# Mutations in a minibinder against a WapI family immunity protein

The target is a WapI family immunity protein from Cyanophyceae.

Target sequence: MQFTVKGNQEKVIIRIQGINNLIADDYWDRNWISSEIEIILPGYHANFLGDIRTEEIFIFLEQLKEISQTLSGIAELNTMEGLINLKAEINNLGHIQWTGKTTYPIGNGNTLTFNFSNDQSFLSNLITELQMITKHFSIIGNL

Starting binder sequence: QRPIVRVVVLELRFENAIVRARLSFDADGQAQRLRFRPLEFDGSRAEFRALRQKAYKRVNARLYRLNN

Predicted complex (target, then binder):
Amino acid sequence: MQFTVKGNQEKVIIRIQGINNLIADDYWDRNWISSEIEIILPGYHANFLGDIRTEEIFIFLEQLKEISQTLSGIAELNTMEGLINLKAEINNLGHIQWTGKTTYPIGNGNTLTFNFSNDQSFLSNLITELQMITKHFSIIGNL
Amino acid sequence: QRPIVRVVVLELRFENAIVRARLSFDADGQAQRLRFRPLEFDGSRAEFRALRQKAYKRVNARLYRLNN
Repeated sequence: MQFTVKGNQEKVIIRIQGINNLIADDYWDRNWISSEIEIILPGYHANFLGDIRTEEIFIFLEQLKEISQTLSGIAELNTMEGLINLKAEINNLGHIQWTGKTTYPIGNGNTLTFNFSNDQSFLSNLITELQMITKHFSIIGNL
Repeated sequence: QRPIVRVVVLELRFENAIVRARLSFDADGQAQRLRFRPLEFDGSRAEFRALRQKAYKRVNARLYRLNN
């Protein structure tokens, strides 16, 4: 399973490798997935492994559904370890400005920042991909 | 991912909260995990995510010192 954010010459691909800790049953330790991040930009290519929370993907999905309906506001993938952050800002014409940041290795590694644009026509497929991921990798445990 | 050889656990105190930071490093001193959870916190998950960003910045500024 994977999801992809696309521009004209840009791709940000998050490929899910699997559940990080099958033994944990609490909200804070269980909801980690191992992922491969690939970023393709004019003049740049990044590829690395890291962990993301299923909660973070779910929040991103819900925010994308909201901005797709309203044509206003922001949707963000905001990761606890700062591995990758993505922000979509949509206007009332359906144009979307994407900004992104990665830090690898996490913490004090190298940082890549990028931006590109697309529009509301890209959101249906992205939302479908994220829905499939969140259905398969559900959030486990109560606080 | 690279093997974890050192784990540092911190309790970060805020005015109305305590956040546990669990920091895991490899043999070269590179962070492999930077994980946060509430130990004491009387707020929503959304409010904790905002507090977590503050906790992350506090830890990130000190990563070199914490690994040495």

All structures here are computer models, and every effect on binding is predicted from them rather than measured.

## Q32A

Q32A leaves predicted affinity essentially unchanged, and the starting design remains the parent. Glutamine and alanine at this binder strand position both merely graze target Glu81 and Ile106. Binder Arg33 loses its hydrogen bond to target Asn20 at no evident cost.

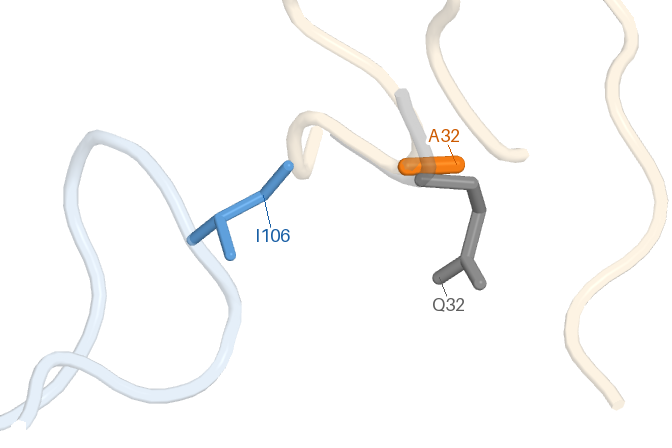
Q32A near target Ile106, with the old side chain in gray, the new one in orange and target residues in blue. Throughout, dashed lines are the polar contacts of just the one model drawn; the discussion ignores those that don't recur across predictions.

## Y56M

Predicted binding is about the same with Y56M, which is not kept. Methionine on the binder helix rests against target Glu81 as tyrosine does, suggesting that this contact needs no aromatic ring.

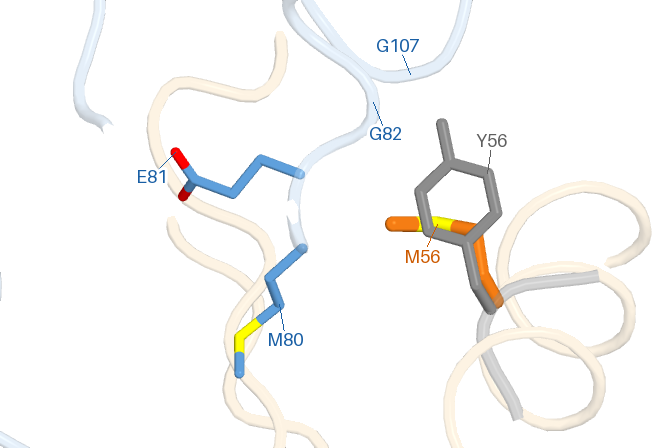
Y56M with target Met80, Glu81, Gly82 and Gly107.

## F36L and L63F

The F36L/L63F mutant is predicted to bind far more weakly and is set aside. On the binder strand, Leu36 still meets target Met80, though with a smaller side chain. On the helix, Phe63 loses the contact that leucine makes with target Gly107, and binder Leu34 also leaves target Ile106. New salt bridges to target Asp29 and Asp51 do not compensate. Poorer packing may be responsible, but neither mutation is tested alone.

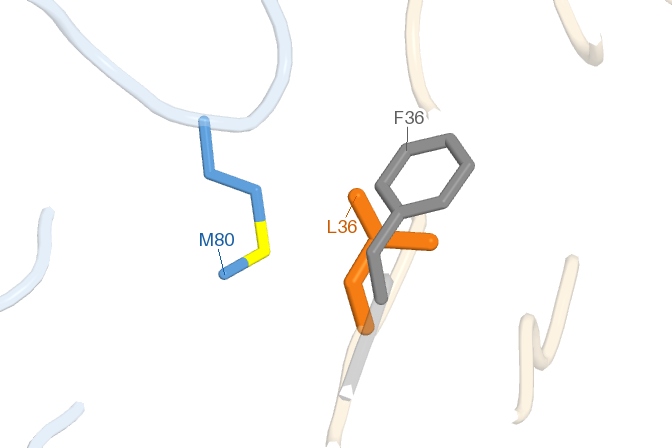
F36L beside target Met80.

## Q30R, L34A and R37Q

Together, Q30R, L34A and R37Q give a large predicted loss and are discarded. In the parent, loop residue Gln30 touches target Pro105, while Leu34 packs against target Ile106 and forms a backbone hydrogen bond to Glu81. Binder Arg37 pairs with target Asp26 and lies against Trp28. The mutations remove nonpolar bulk and a charge pair from the strand, but the mutant cannot be placed reliably on the target, so its contacts are unknown.

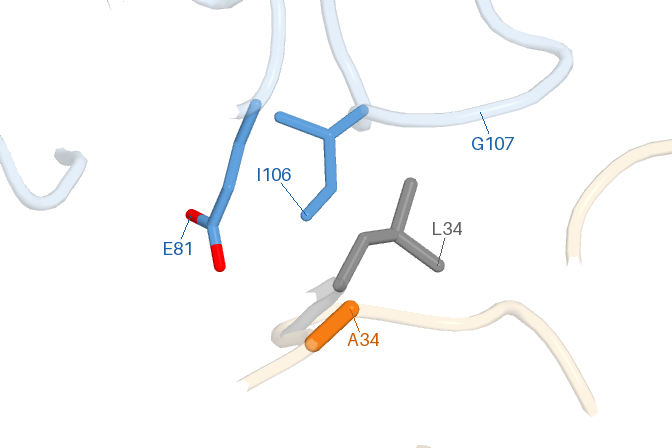
L34A with target Glu81, Ile106 and Gly107.

## F48V

F48V is predicted to weaken binding, so the parent keeps Phe48. Valine on the binder helix still touches target Trp28, but probably covers less of the broad indole ring than phenylalanine does. Neighboring binder Arg49 also loses its salt bridge to target Glu55.

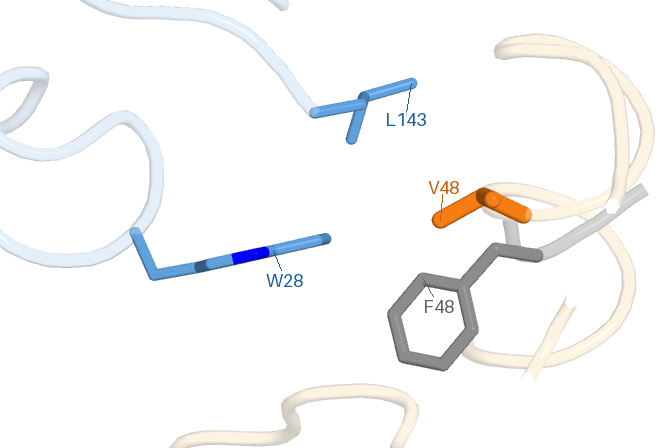
F48V with target Trp28 and Leu143.

## R45L, F48L and R52W

Predicted affinity is much lower for the helix mutant R45L/F48L/R52W, which is dropped. Binder Arg45 lies against target Tyr27 and Leu143, whereas Leu45 only brushes Tyr27 and Ile59. Binder Leu48 retains contact with target Trp28. Trp52 packs against target Trp28, Arg53 and Met80 but gives up arginine's salt bridge to Glu56. Losing that charge pair may matter, although the effects cannot be separated.

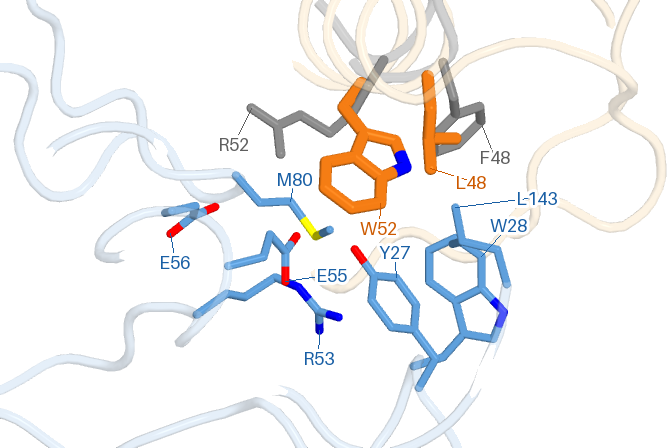
R52W and F48L with target Tyr27, Trp28, Arg53, Glu55, Glu56, Met80 and Leu143.

## L34H and F48M

Combining L34H with F48M is predicted to diminish binding sharply, and neither is kept. A polar histidine replaces the leucine against target Ile106, and a flexible methionine replaces the ring against target Trp28. Either could loosen nonpolar packing, but the model offers no dependable binding geometry to show this.

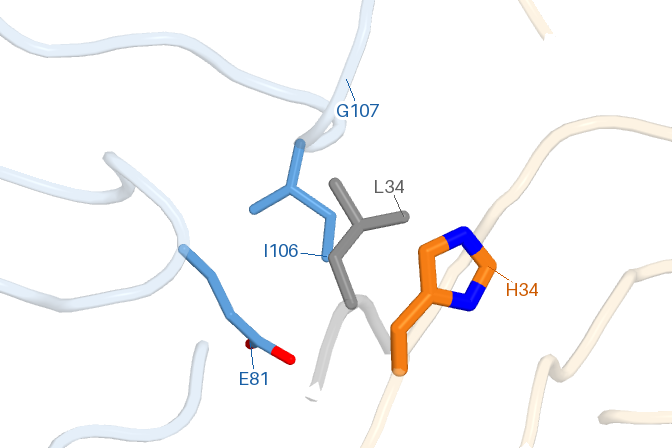
L34H with target Glu81, Ile106 and Gly107.

## R45P and R52W

The R45P/R52W mutant is predicted to bind more weakly, and the parent stands. Binder Pro45 preserves the contacts with target Tyr27 and Leu143. Trp52 touches target Trp28, Trp32, Arg53 and Met80, again at the expense of its salt bridge to Glu56, which binder Arg49 takes up. Binder Ala31, Phe36 and Arg49 lose their packing against target Ile106, Met80 and Ile59, respectively, so the bulky indole may be disturbing the wider fit.

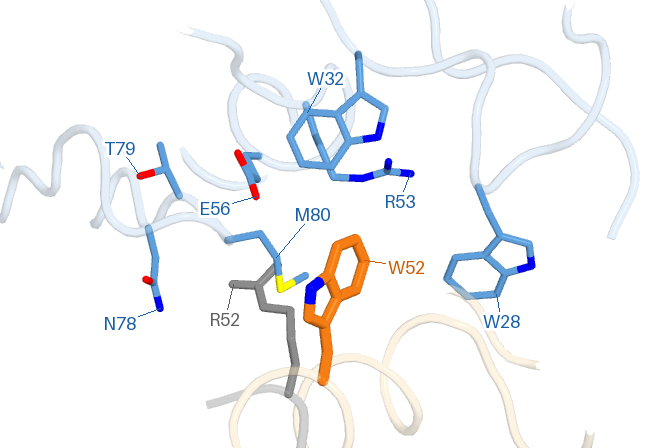
R52W with target Trp28, Trp32, Arg53, Glu56, Asn78, Thr79 and Met80.

## A31L

A31L is predicted to strengthen binding, and this mutant becomes the parent. Both residues in this binder loop contact target Ile106, but leucine presumably buries more of that hydrophobic side chain. The gain comes even though binder Leu34 no longer packs against Ile106 and Tyr56 leaves target Glu81.

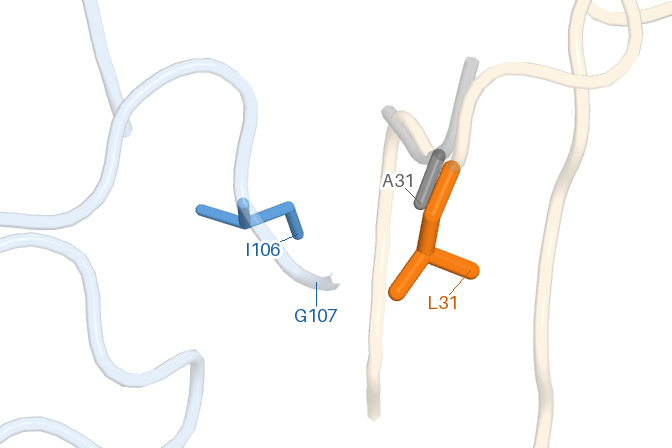
A31L with target Ile106 and Gly107.

## L63I

L63I makes little difference to predicted affinity and is not added to the A31L parent. Leucine and isoleucine on the binder helix both rest on target Gly107 and Asn108, so this loop appears to accept either aliphatic shape.

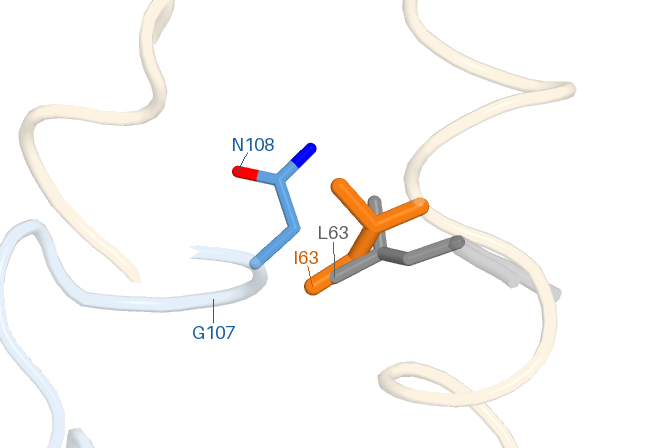
L63I with target Gly107 and Asn108.

## R45P, A46L and N67Q

R45P, A46L and N67Q together bring a predicted gain, and all are carried forward. Binder Pro45 maintains packing against target Tyr27 and Leu143. Leu46 reaches target Ile59, where alanine has no stable contact, and the longer Gln67 turns a glancing contact with target Asn108 into a hydrogen bond. Binder Arg52 also gains a salt bridge to target Glu55 and a hydrogen bond to Asn78.

No single mutation can be credited. However, proline's presence here suggests that the earlier R45P/R52W loss owes more to the tryptophan.

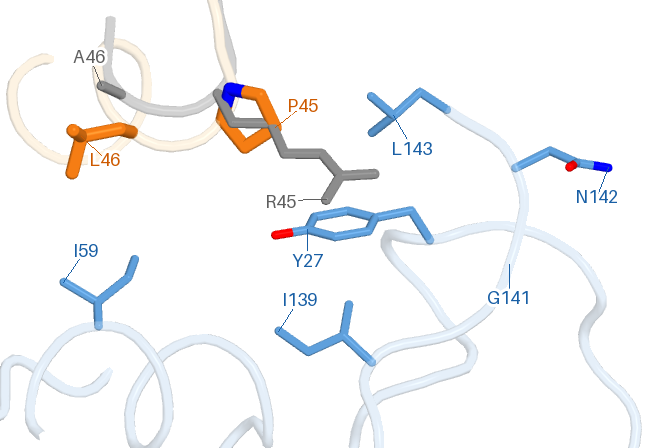
R45P and A46L with target Tyr27, Ile59, Ile139, Gly141, Asn142 and Leu143.

## R35Y

R35Y alone causes a large predicted loss and is rejected. Tyrosine on the binder strand preserves packing against target Trp32 but cannot form arginine's salt bridges to Asp51 and Glu81. Binder Arg33 picks up Asp51 without restoring predicted affinity. Position 35 seems to favor a long, positively charged side chain between these acidic residues.

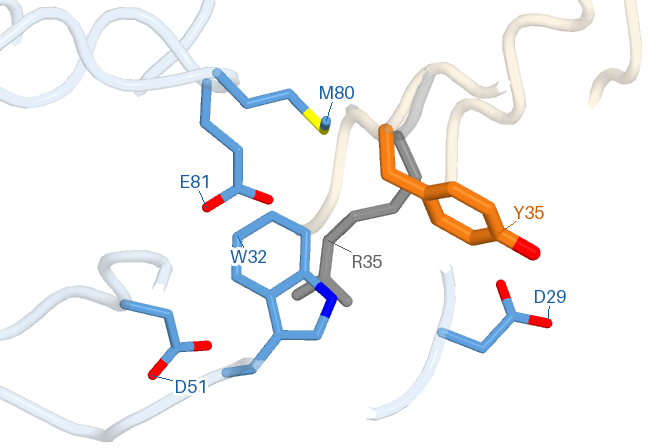
R35Y with target Asp29, Trp32, Asp51, Met80 and Glu81.

## R37G, P38L and R52L

The R37G/P38L/R52L mutant is predicted to bind much more weakly and is not retained. In the parent, Arg37 and Pro38 pack against target Trp28, and Arg37 pairs with Asp26. Binder Arg52, although close to the like charge of target Arg53, pairs with Glu55 and Glu56, hydrogen bonds to Asn78 and touches Met80. Glycine and leucine cannot supply these side-chain polar interactions, a plausible cause of the loss, though the mutant's placement is too uncertain to confirm it.

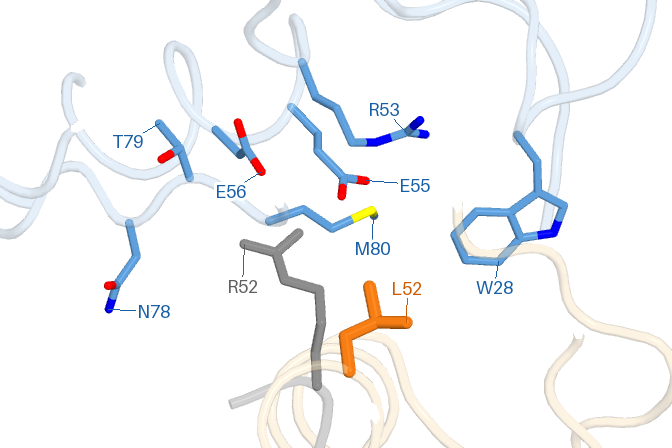
R52L with target Trp28, Arg53, Glu55, Glu56, Asn78, Thr79 and Met80.

## D42K and R49Q

Predicted affinity is higher with D42K and R49Q, which both enter the parent. Binder loop position 42 makes no lasting target contact before or after. On the helix, Arg49 has no salt bridge in the outgoing parent, and Gln49 keeps its packing against target Ile59 while adding Asn78.

Binder Arg52 gains packing against target Glu56, whereas Arg35 loses its salt bridge to target Asp51 and Pro45 leaves target Tyr27. Glutamine may fit better, or Lys42 may attract this acidic surface from a distance, but the contacts do not settle the cause.

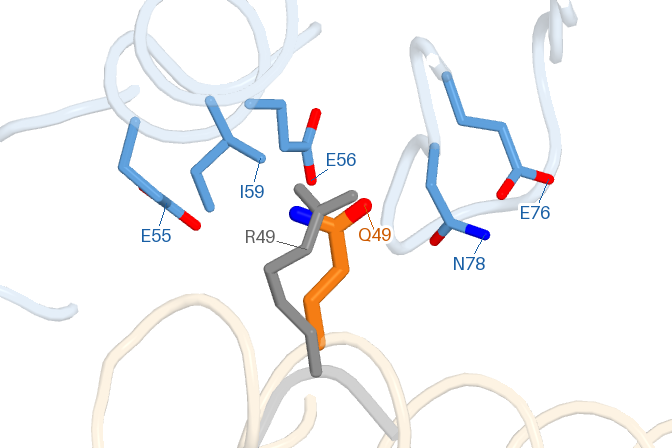
R49Q with target Glu55, Glu56, Ile59, Glu76 and Asn78.

## R35E, R37Y and F41L

R35E, R37Y and F41L jointly are predicted to weaken binding greatly and are left behind. The binder adopts a different pose in which none of the new residues holds a contact. In the parent, Arg35 packs against target Trp32, Arg37 engages Asp26, Asp29 and Trp28, and loop residue Phe41 skims Leu143. Removing positive charge and adding a carboxylate probably suits this acidic region poorly.

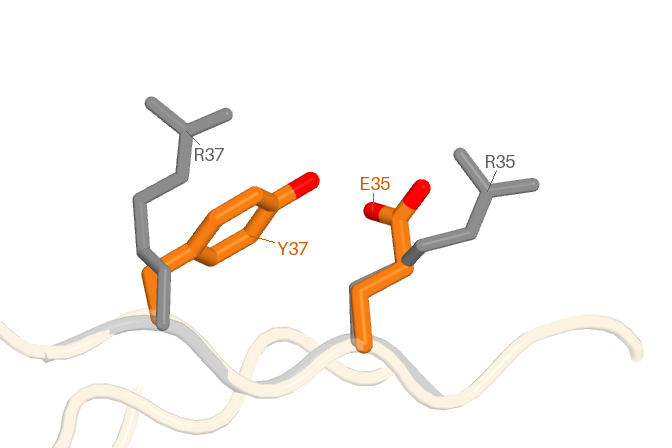
R35E and R37Y, with the old binder laid onto the new pose and no target residue close enough to draw.

## F36R, P38A and L46F

A large predicted loss follows F36R, P38A and L46F, leaving the parent unchanged. Binder Arg36 still packs against target Met80 and adds a hydrogen bond to its backbone, while Ala38 still touches target Trp28. Phe46 packs against target Ile59 and Glu62, whereas Leu46 in this parent only grazes Ile59 and Gln63. These contacts do not explain the loss, although placing a charge against nonpolar Met80 may be costly.

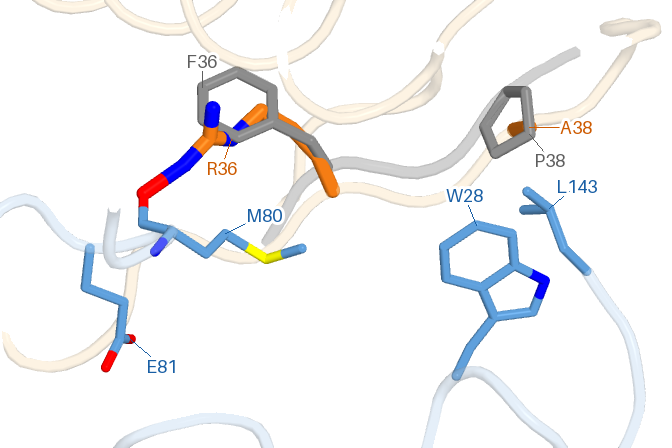
F36R and P38A with target Trp28, Met80, Glu81 and Leu143.

## R33F, R37F and Y64H

The R33F/R37F/Y64H mutant is predicted to bind far more weakly and is not adopted. Binder strand position 33 stays marginal to the interface. Phe37 packs against target Trp28 and Asp29 but forfeits the salt bridges to Asp26 and Asp29. On the helix, His64 only brushes target Asn108, against which tyrosine packs. Binder Arg22 pairs with Asp29 instead, without rescuing predicted affinity. The lost charge at position 37 is a likely contributor, though it is never tested alone.

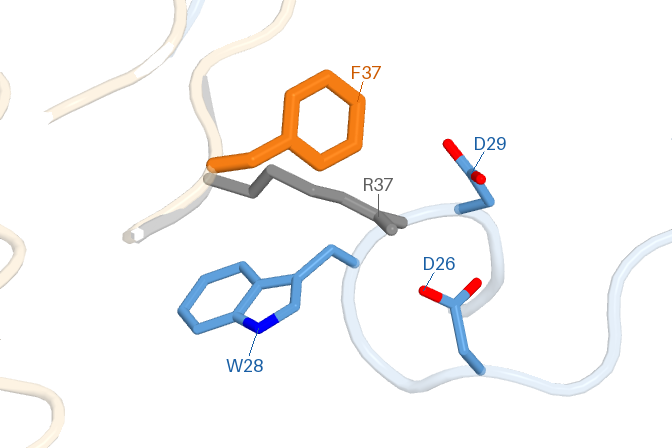
R37F with target Asp26, Trp28 and Asp29.

## The final design

The best design carries A31L, D42K, R45P, A46L, R49Q and N67Q. It is predicted to bind much more tightly than the starting binder, and its interface is modelled with confidence.

Final binder sequence: QRPIVRVVVLELRFENAIVRARLSFDADGQLQRLRFRPLEFKGSPLEFQALRQKAYKRVNARLYRLQN

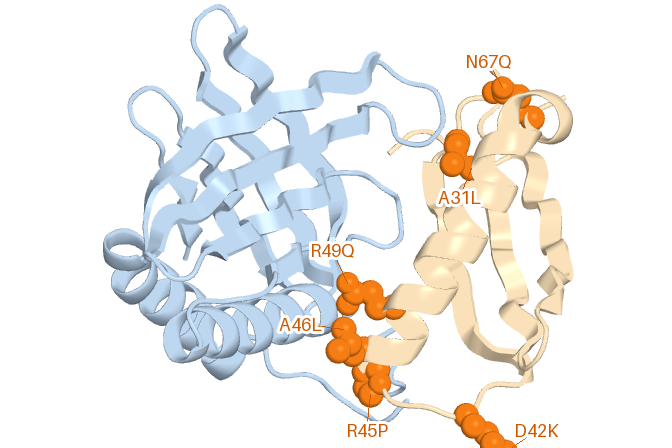
The final complex, with the target in pale blue, the binder in pale orange and side chains that differ from the start as orange spheres.

## What the target wants from a binder

The predictions favor arginines where the binder meets acidic target residues: Arg37 against Asp26 and Asp29, Arg52 against Glu55 and Glu56, and Arg35 on Trp32 near Asp51 and Glu81. The case for Arg35 rests on a single mutation, although its salt bridges are absent from the final model. The other two are inferred from combined mutants.

Nonpolar packing completes the core, with binder Leu31 on target Ile106, Phe48 and Pro38 on Trp28, and Phe36 on Met80. Binder Leu34 contributes a backbone hydrogen bond to target Glu81. Along the helix, the favored combinations put Pro45 against target Leu143, Gln49 against Ile59 and Asn78, and Gln67 within hydrogen-bonding reach of Asn108. The binder tolerates alanine at 32, methionine at 56 and isoleucine at 63.

The predictions argue against trading the key arginines for aromatic or other uncharged residues, even when packing survives, and against shrinking Phe48. Replacing Leu34 or Phe36 also looks risky, though each is changed only alongside other mutations.